The target is a tetratricopeptide repeat protein from Desulfovibrionaceae, and the sequence used here may be a single domain of it.

Target sequence: MPEVQAIVRYNSEACRAEREGRLDQAMLSLAMALRLAREIDRPLLEAHSKKHMGRIYARAGRPEEAELCFRMALRLRPSGFAGL

The site is a largely helical surface where nonpolar side chains lie among charged ones, many of them arginines. The binder is an antibody Fv.

Starting design: VH: QVQLQETGGGLVQPGASMKLSCKASGFWFFVVEFYWVRQRPGQGLEWVAWIGIVDGATDYNDKVKGRATITRDTSSNTAYLQMSSLTSEDTAVYYCAREFDFLDYWGQGTTVTVSS VL: DIVLTQTPLTLPVSPGQRATISCRASQSLSRNHDRLFQWYQQKPGQPPKLLVYWADTRMSGVPARFSGSGSGTDFTLTIHPVEPEDFATYFCQQKKGSTSTFGGGTKLEIK

Backbone model:
């Protein structure tokens, strides 16, 4: 599916930008991935992007937003799976 | 700190247009969605418009569809609501609220009064 | 559209007592495309403040005396014990897609 390929590309771009210290660009790529995952109703892909956003918020010294991201990622997973 | 500041309210004549601004700071503007939510005097809350910041997708309450436009400017971290053909039913406090899955931060509101 | 009906419209209580605020949805809410059933507190001259999201989860910093519950069409916010700073108006909210509706409000008043 072209939407899933785009999500994979945005996530890869986010990882590269994060390694290069460009957190704004990493967050932009994650926001695009998250938006697409919601549009195609793929909650596990949405949870993946939320978890990554949470790690970036934590790295940026924003623990309240990080915690919210992690809680959202957990809630997006089906019952009986731990979202970490 | 997360901050949202509405401006652009005031007294307007029936049939006129208005443009409200919501200046945002303290977060990555493009990772959220925004609502404009209004509250008529002595009444409850009513959503007006929604925008996804990263891609510019929009939606509107049927009561304002066709006469409302929500936009954003990512270079100034500002969301806008423009409405035309105003009536007394549009008299309200207009809030902008960021949506990070839910409406976790709200501005202080700007009051629009449409007088006959 | 989903209509949210809050009861009561006005709820007089004394500090230390239990307050129970109900919200009924005209249609059953689904977790898959309704992320959201929220409760907000609003004091005069202030914007709403989010207290509870996903029906039962308190926002960070919200005291444990606030408790949300419910599913389907019936949702409840309970405040126990009521403190003096809790006298305010409370709104329920649901979201279906980008459509967001609010209940009419419940004013919690000192008895």
């Amino acid at each position: 599916m072209p939407e899933v390929q785009a999500i994979v590309r945005y996530n890869s771009e986010a990882c590269r930008a994060e390694r290069e210290g460009r957190l704004d660009q990493a967050m932009l790529s994650l926001a695009m991935a998250l938006r697409l995952a919601r549009e195609i109703d793929r909650p596990l892909l949405e949870a993946h992007s939320k978890k990554h956003m949470g790690r970036i918020y934590a790295r940026a010294g924003r623990p309240e937003e990080a915690e919210l991201c992690f809680r959202m990622a957990l809630r997006l997973r089906p019952s009986g799976f731990a979202g970490l | 700190q997360v901050q949202l500041q509405e401006t652009g309210g005031g007294l307007v004549q029936p049939g006129a247009s208005m443009k409200l601004s919501c200046k945002a700071s303290g977060f990555w503007f493009f990772v959220v969605e925004f609502y404009w939510v209004r509250q008529r005097p002595g009444q409850g809350l009513e959503w007006v418009a929604w925008i996804g910041i990263v891609d510019g997708a929009t939606d509107y309450n049927d009561k304002v569809k066709g006469r409302a436009t929500i936009t954003r400017d990512t270079s100034s971290n500002t969301a806008y609501l423009q409405m035309s053909s105003l009536t007394s039913e549009d008299t309200a406090v207009y809030y902008c609220a960021r949506e990070f899955d839910f409406l976790d931060y709200w501005g202080q509101g700007t009051t629009v009064t449409v007088s006959s | 559209d989903i209509v949210l009906t809050q009861t009561p419209l006005t709820l007089p209580v004394s500090p230390g007592q239990r307050a129970t605020i109900s919200c009924r949805a005209s249609q059953s809410l689904s977790r898959n495309h309704d992320r959201l059933f929220q409760w907000y507190q609003q004091k005069p001259g202030q914007p709403p403040k989010l207290l509870v999201y996903w029906a039962d989860t308190r926002m960070s910093g919200v005291p444990a005396r606030f408790s949300g519950s419910g599913s389907g069409t019936d949702f409840t916010l309970t405040i126990h014990p009521v403190e003096p700073e809790d006298f305010a108006t409370y709104f329920c909210q649901q979201k279906k897609g980008s459509t967001s509706t609010f209940g009419g409000g419940t004013k919690l008043e000192i008895k």

Numbering runs sequentially along each chain, not by an antibody convention. All structures and effects on binding reported here are computed, not measured. Each trial makes several swaps in the parent sequence, the best design so far, so the reasons offered are inferences.

## Trial 1

Heavy-chain F30I and V54Y accompany light-chain R35S and Y53I. Heavy-chain F30 rests on target M27 and L28, and V54 on target A31, M32 and R35. Light-chain R35 pairs with target E46, and Y53 touches target L68.

The variant is a poorer predicted binder. Heavy-chain I30 only grazes the target, Y54 shifts to target L28, and both light-chain contacts vanish. Tyrosine may be too bulky for the valine's place.

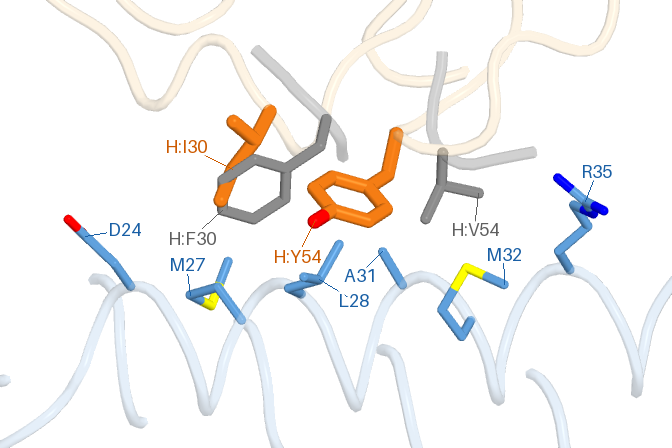
Heavy-chain V54Y and F30I near target M27, L28 and M32, with old side chains gray, new ones orange and target residues blue. In every panel, a dashed line is a polar contact in that particular model; the text goes by what most predictions agree on, which may be fewer bonds.

## Trial 2

The heavy-chain swaps are G26N, F30M and W50F. The G26 backbone hydrogen-bonds to target R62, F30 covers target M27 and L28, and W50 lies against target R35.

Predicted affinity falls. N26 keeps the backbone bond, but M30 moves to target D24 and F50 loses contact. Reduced nonpolar packing is a plausible cause.

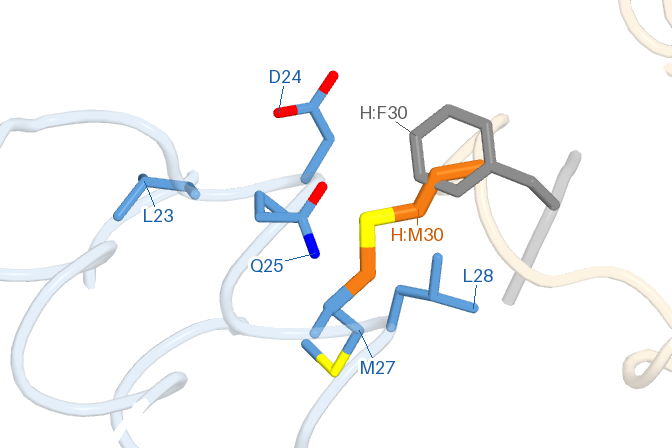
Heavy-chain F30M near target D24, M27 and L28.

## Trial 3

Heavy-chain F27V, V54Y and F100Y join light-chain R35H. Heavy-chain F27 grazes target R62, V54 sits by target A31, M32 and R35, and F100 contacts target Y57, L68 and C69. Light-chain R35 pairs with target E46.

The set is computed to be strongly unfavorable. Although light-chain H35 hydrogen-bonds to target E46, heavy-chain Y100 hardly engages and Y54 retains only target M32. Both tyrosines may fit these nonpolar patches poorly.

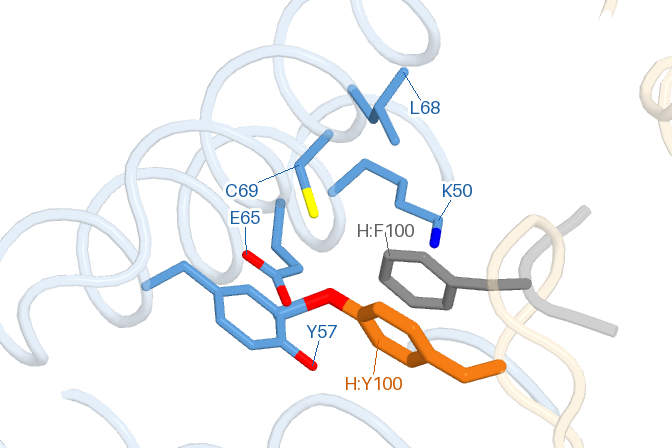
Heavy-chain F100Y near target Y57, L68 and C69.

## Trial 4

The heavy chain receives F27W, E33I and D101N. F27 brushes target R62, E33 forms a salt bridge with target R38, and D101 pairs with target R38 and K50.

Predicted affinity falls sharply. The binder repositions, N101 offers target K50 only a hydrogen bond, and neither swapped acid's link to target R38 survives. Removing both charges probably leaves this basic patch poorly compensated.

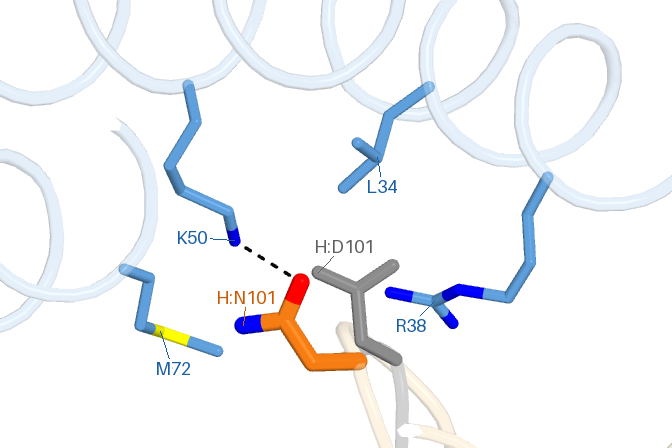
Heavy-chain D101N near target R38, K50 and M72.

## Trial 5

This trial combines heavy-chain F27E, W50V and D104N. W50 lies against target R35, while F27 and D104 skim target R62 and L68, respectively.

It comes out far behind in the prediction. E27 forms no salt bridge, V50 and N104 lack steady contacts, and the pose changes. Valine is probably too short to replace the tryptophan's packing.

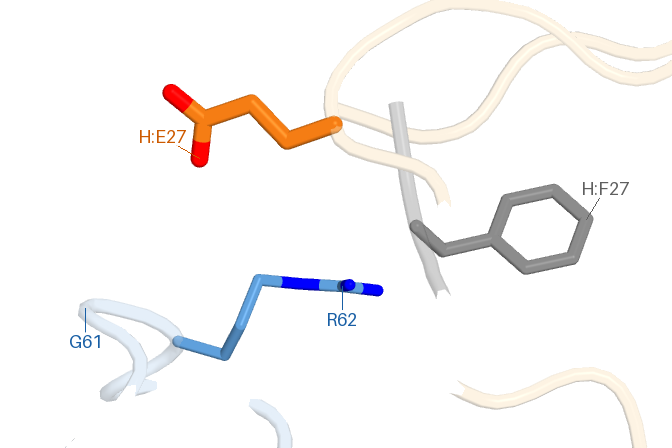
Heavy-chain F27E near target G61 and R62.

## Trial 6

Heavy-chain F27Q, W28Y and F30N are made with light-chain R35E. Heavy-chain W28 hydrogen-bonds to target D24 and lies across target M27, Y57 and A60, with F30 nearby on target M27 and L28. Light-chain R35 pairs with target E46.

The result is a much poorer predicted binder. In a shifted pose, heavy-chain Y28 rests on target R62, N30 scarcely touches, and light-chain E35 has no partner. The loop seems to have lost its aromatic anchoring.

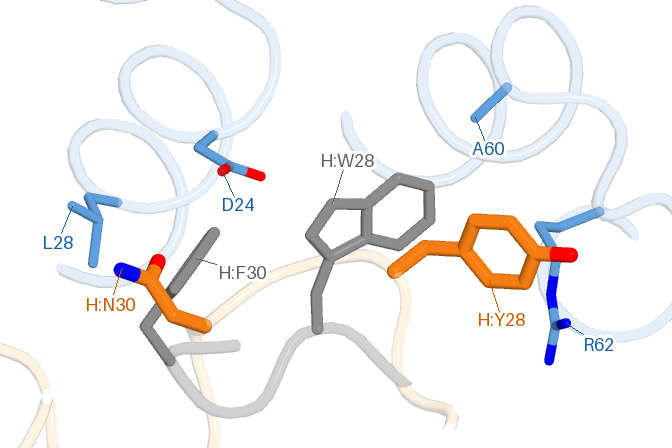
Heavy-chain W28Y and F30N near target D24, L28 and R62.

## Trial 7

Heavy-chain G26W and W28M accompany light-chain R31D, at a position without steady contact. Heavy-chain G26 bonds to target R62 through its backbone, and W28 spans target D24, M27, Y57 and A60.

The swaps are predicted to be strongly deleterious. The binder moves, heavy-chain W26 packs against target R62 without the bond, and M28 reaches target L23 and A60. Methionine likely replaces neither the indole's breadth nor its hydrogen bond.

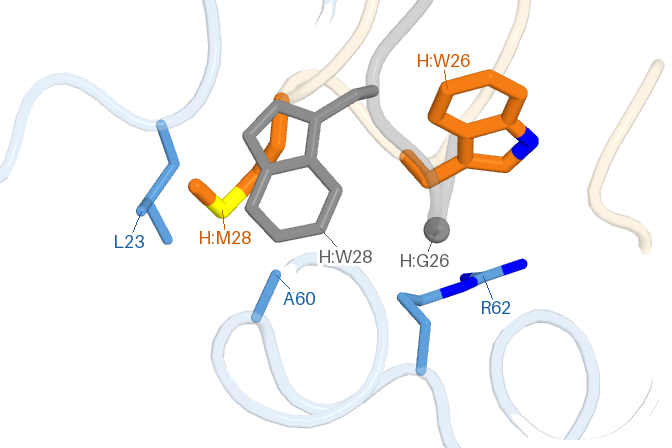
Heavy-chain W28M and G26W near target L23, A60 and R62.

## Trial 8

Heavy-chain F100M, D101S and F102D alter consecutive CDR-H3 positions. F100 contacts target Y57, L68 and C69, D101 pairs with target R38 and K50, and F102 covers target L68 and M72.

Predicted affinity drops. M100 still packs well, but S101 forms no salt bridges and D102 makes no steady contact. An acid moved one position along apparently cannot serve the basic patch.

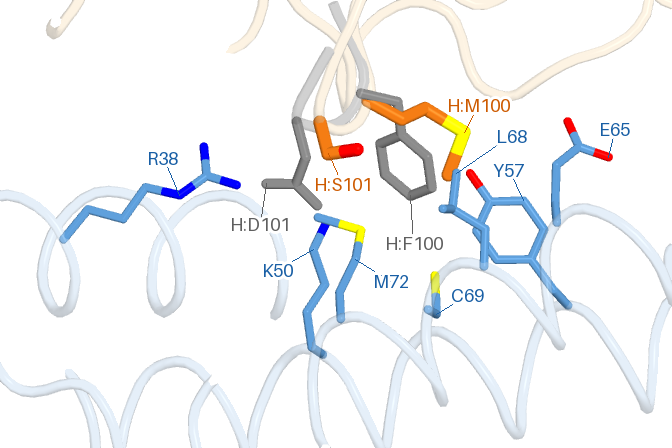
Heavy-chain F100M and D101S near target R38, K50, Y57 and L68.

## Trial 9

Heavy-chain F27S, V31I and E33L join light-chain D56Y. Heavy-chain V31 nestles against target M27, A31 and M53, and E33 pairs with target R38. Light-chain D56 pairs with target R75.

The combination is predicted to be neutral. Both salt bridges and the position 31 contacts disappear, but the pose shifts, bringing heavy-chain W28 onto target I56 and R62 and heavy-chain V32 onto target A31. This packing may offset the losses, and neither bridge appears essential.

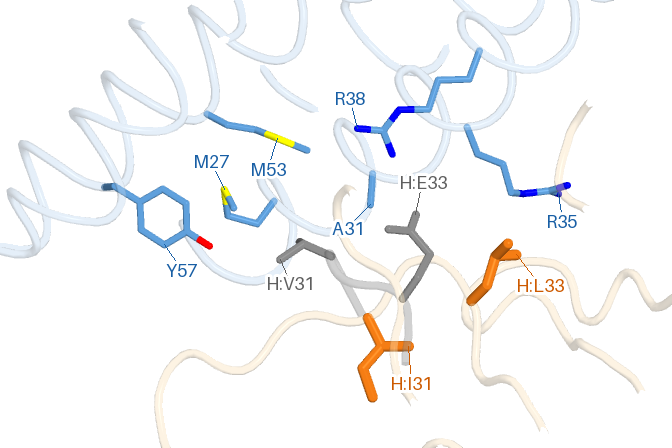
Heavy-chain V31I and E33L near target M27, A31 and R38.

## Trial 10

Heavy-chain W28Y and F102Y are combined with light-chain Y53W. Heavy-chain W28 spans target D24, M27, Y57 and A60, and F102 covers target L68 and M72. Light-chain Y53 touches target L68.

This design comes out behind in the prediction. Light-chain W53 finds target M72, but heavy-chain Y28 keeps only target Y57, and Y102 makes glancing contact. These aromatic rings do not seem interchangeable.

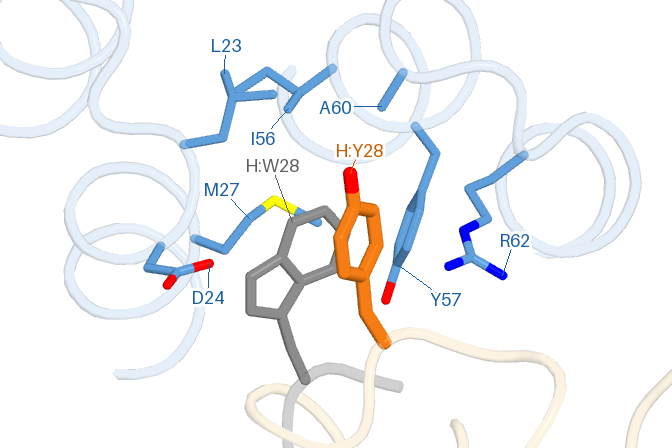
Heavy-chain W28Y near target D24, M27, Y57 and A60.

## Trial 11

Heavy-chain W28V, E33Y and D101A accompany light-chain R31Q, which lies off the interface. Heavy-chain W28 contacts the patch around target M27, while E33 and D101 pair with target R38, and D101 also with target K50.

A large fall in predicted affinity follows. The pose shifts, heavy-chain V28 touches only target R62, and A101 only target M72. Losing both the broad ring and the charge pairing is the likely cost.

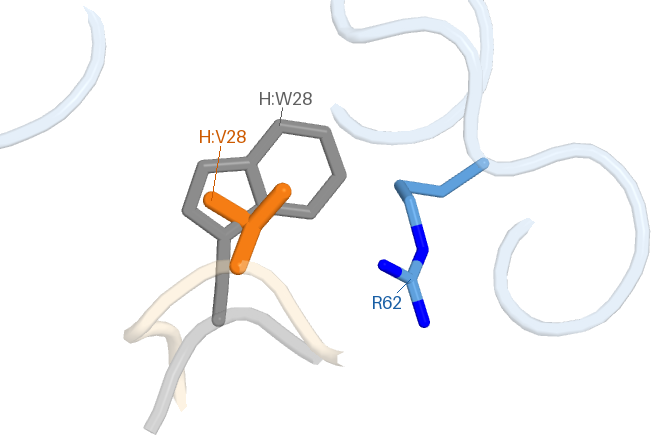
Heavy-chain W28V near target R62.

## Trial 12

The heavy-chain swaps are F27Y, F100I and D104Y. F27 and D104 skim target R62 and L68, respectively, while F100 contacts target Y57, L68 and C69.

The set is computed to be unfavorable. Y27 gains packing and a backbone hydrogen bond at target R62, and I100 keeps only target Y57. In the altered pose, heavy-chain W28 loses target D24 and Y57, which may outweigh the gain.

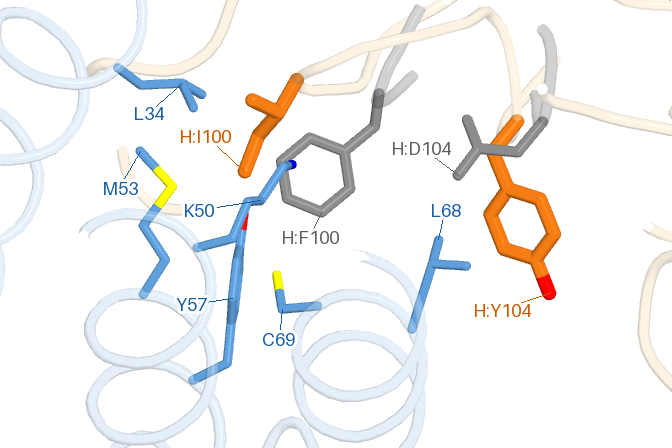
Heavy-chain F100I and D104Y near target Y57, L68 and C69.

## Trial 13

Heavy-chain F30Y and F34I join light-chain R31G and Y53A. Heavy-chain F30 rests on target M27 and L28, and light-chain Y53 on target L68. The other positions lack steady contacts.

The variant is a better predicted binder and becomes the parent sequence, with all four swaps carried forward. Heavy-chain Y30 preserves the ring's packing and adds a hydrogen bond to the backbone of target D24, while light-chain A53 loses contact. The new bond is an attractive explanation, although it is not isolated.

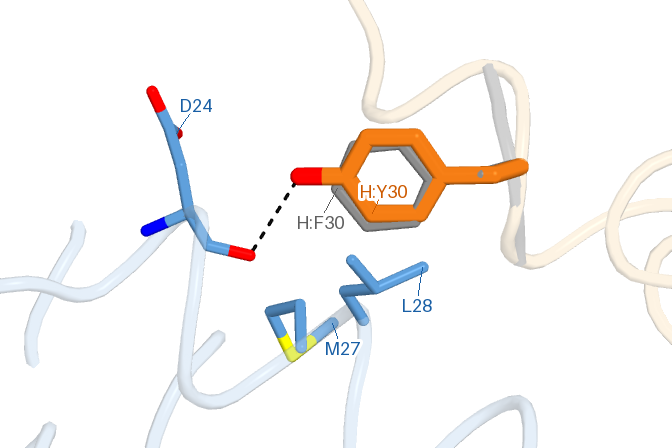
Heavy-chain F30Y near target D24, M27 and L28.

## Trial 14

Light-chain H33G, A53Y and M59F are tested together. Of the old residues, only M59 has a steady contact, with target L68.

Predicted affinity declines. The restored Y53 reaches target L68 and M72, but F59 disengages, and light-chain W54 loses target R71. A flexible methionine may suit this surface better than a rigid ring.

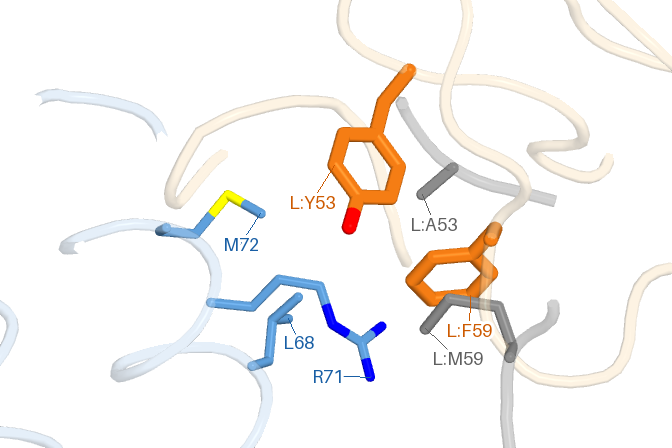
Light-chain A53Y and M59F near target L68, R71 and M72.

## Trial 15

The heavy chain takes Y30R, R98E, F100Y and D104Q. Y30 engages target D24, M27 and L28, R98 pairs with target E65, F100 fills the patch around target Y57, and D104 skims target L68.

The swaps are predicted to be highly deleterious. R30 gains a salt bridge with target D24, but heavy-chain W28 loses its bond there. E98 disengages, and Y100 leaves target Y57. Charge reversal beside the acidic target E65 probably contributes.

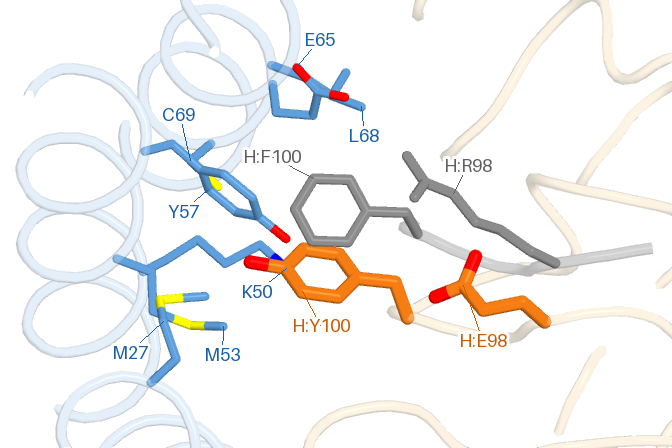
Heavy-chain F100Y and R98E near target M53, Y57 and E65.

## Trial 16

This trial makes heavy-chain E33D, G52T and F100L. E33 pairs with target R38, G52 has no steady contact, and F100 touches target M53, Y57, E65, L68 and C69.

Predicted affinity rises, and all three swaps enter the parent sequence. T52 packs against target R35, D33 only brushes target R38, and L100 keeps target Y57 and E65. Heavy-chain R98 adds packing on target E65, and light-chain T57 on target R71. The threonine's added surface and a closer fit nearby may outweigh the lost contacts.

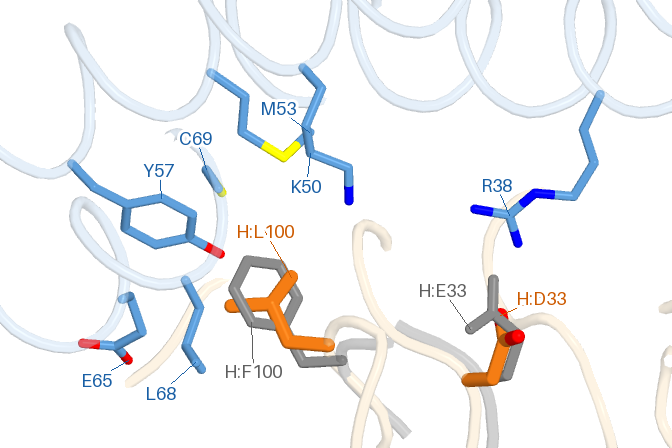
Heavy-chain F100L and E33D near target R38, Y57 and E65.

## Trial 17

Heavy-chain V54W and L100A accompany light-chain R35E, at a position now without steady contact. Heavy-chain V54 sits on target A31, M32 and R35, and L100 on target Y57 and E65.

The design comes out far behind in the prediction. Heavy-chain A100 abandons the leucine's contacts, W54 loses target A31, and D55 cedes its salt bridge with target R35 to D33. Alanine is probably too small, and tryptophan too large.

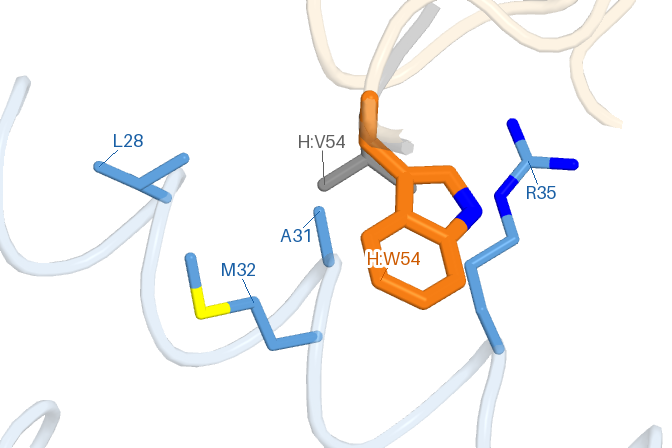
Heavy-chain V54W near target A31, M32 and R35.

## Trial 18

Heavy-chain F27S and A57P join light-chain N32R. The old residues make only light contact: heavy-chain F27 with target R62 and E65, heavy-chain A57 with target R35, and light-chain N32 with target R77.

The set is computed to be unfavorable. Light-chain R32 forms salt bridges with target D41 and E46, and heavy-chain S27 hydrogen-bonds to target R62 as G26 lets go. These contacts do not readily explain the decline.

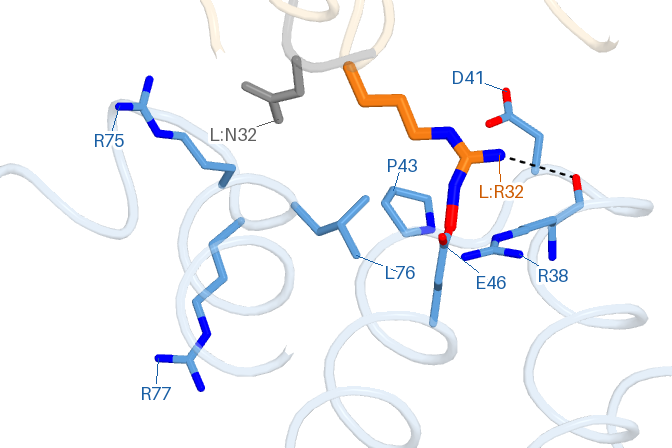
Light-chain N32R near target D41, E46 and R77.

## What the predictions favor

The best design is that of trial 16, a far better predicted binder than the start, with a confidently modelled interface. It carries heavy-chain F30Y, E33D, F34I, G52T and F100L, and light-chain R31G and Y53A.

Final design: VH: QVQLQETGGGLVQPGASMKLSCKASGFWFYVVDIYWVRQRPGQGLEWVAWITIVDGATDYNDKVKGRATITRDTSSNTAYLQMSSLTSEDTAVYYCARELDFLDYWGQGTTVTVSS VL: DIVLTQTPLTLPVSPGQRATISCRASQSLSGNHDRLFQWYQQKPGQPPKLLVAWADTRMSGVPARFSGSGSGTDFTLTIHPVEPEDFATYFCQQKKGSTSTFGGGTKLEIK

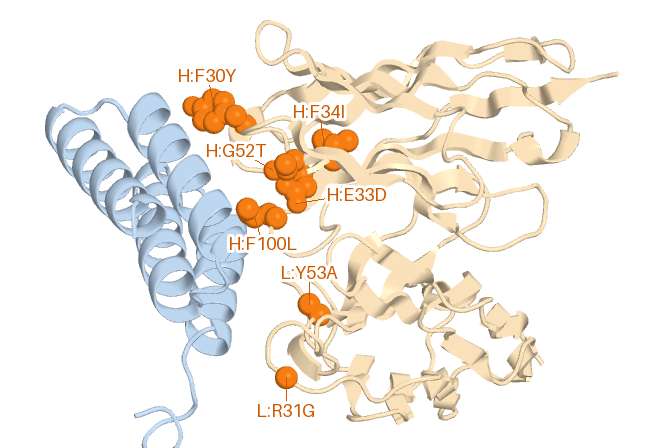
The final complex, with the target pale blue, the binder pale orange and side chains that differ from the start as orange spheres.

Around target D24, M27 and L28, the predictions favor aromatic rings that also donate hydrogen bonds: heavy-chain W28 and Y30. Compact heavy-chain V31 and V54 cover the neighboring surface at target A31, and the heavy-chain G26 backbone meets target R62. Target Y57 is served by a medium-sized nonpolar residue, heavy-chain L100. Light-chain W54 and M59 cover the helix bearing target L68, M72 and R75.

The favored charges are heavy-chain D101 facing target R38 and K50, heavy-chain D55 facing target R35 with T52 packed alongside, and heavy-chain R98 facing target E65.

Although no swap was tested alone, the predictions argue against replacing heavy-chain W28, shrinking W50, neutralizing D101, enlarging V54 to an aromatic residue, or placing tyrosine or alanine at position 100. They favor preserving close packing over adding salt bridges at the edge of the site.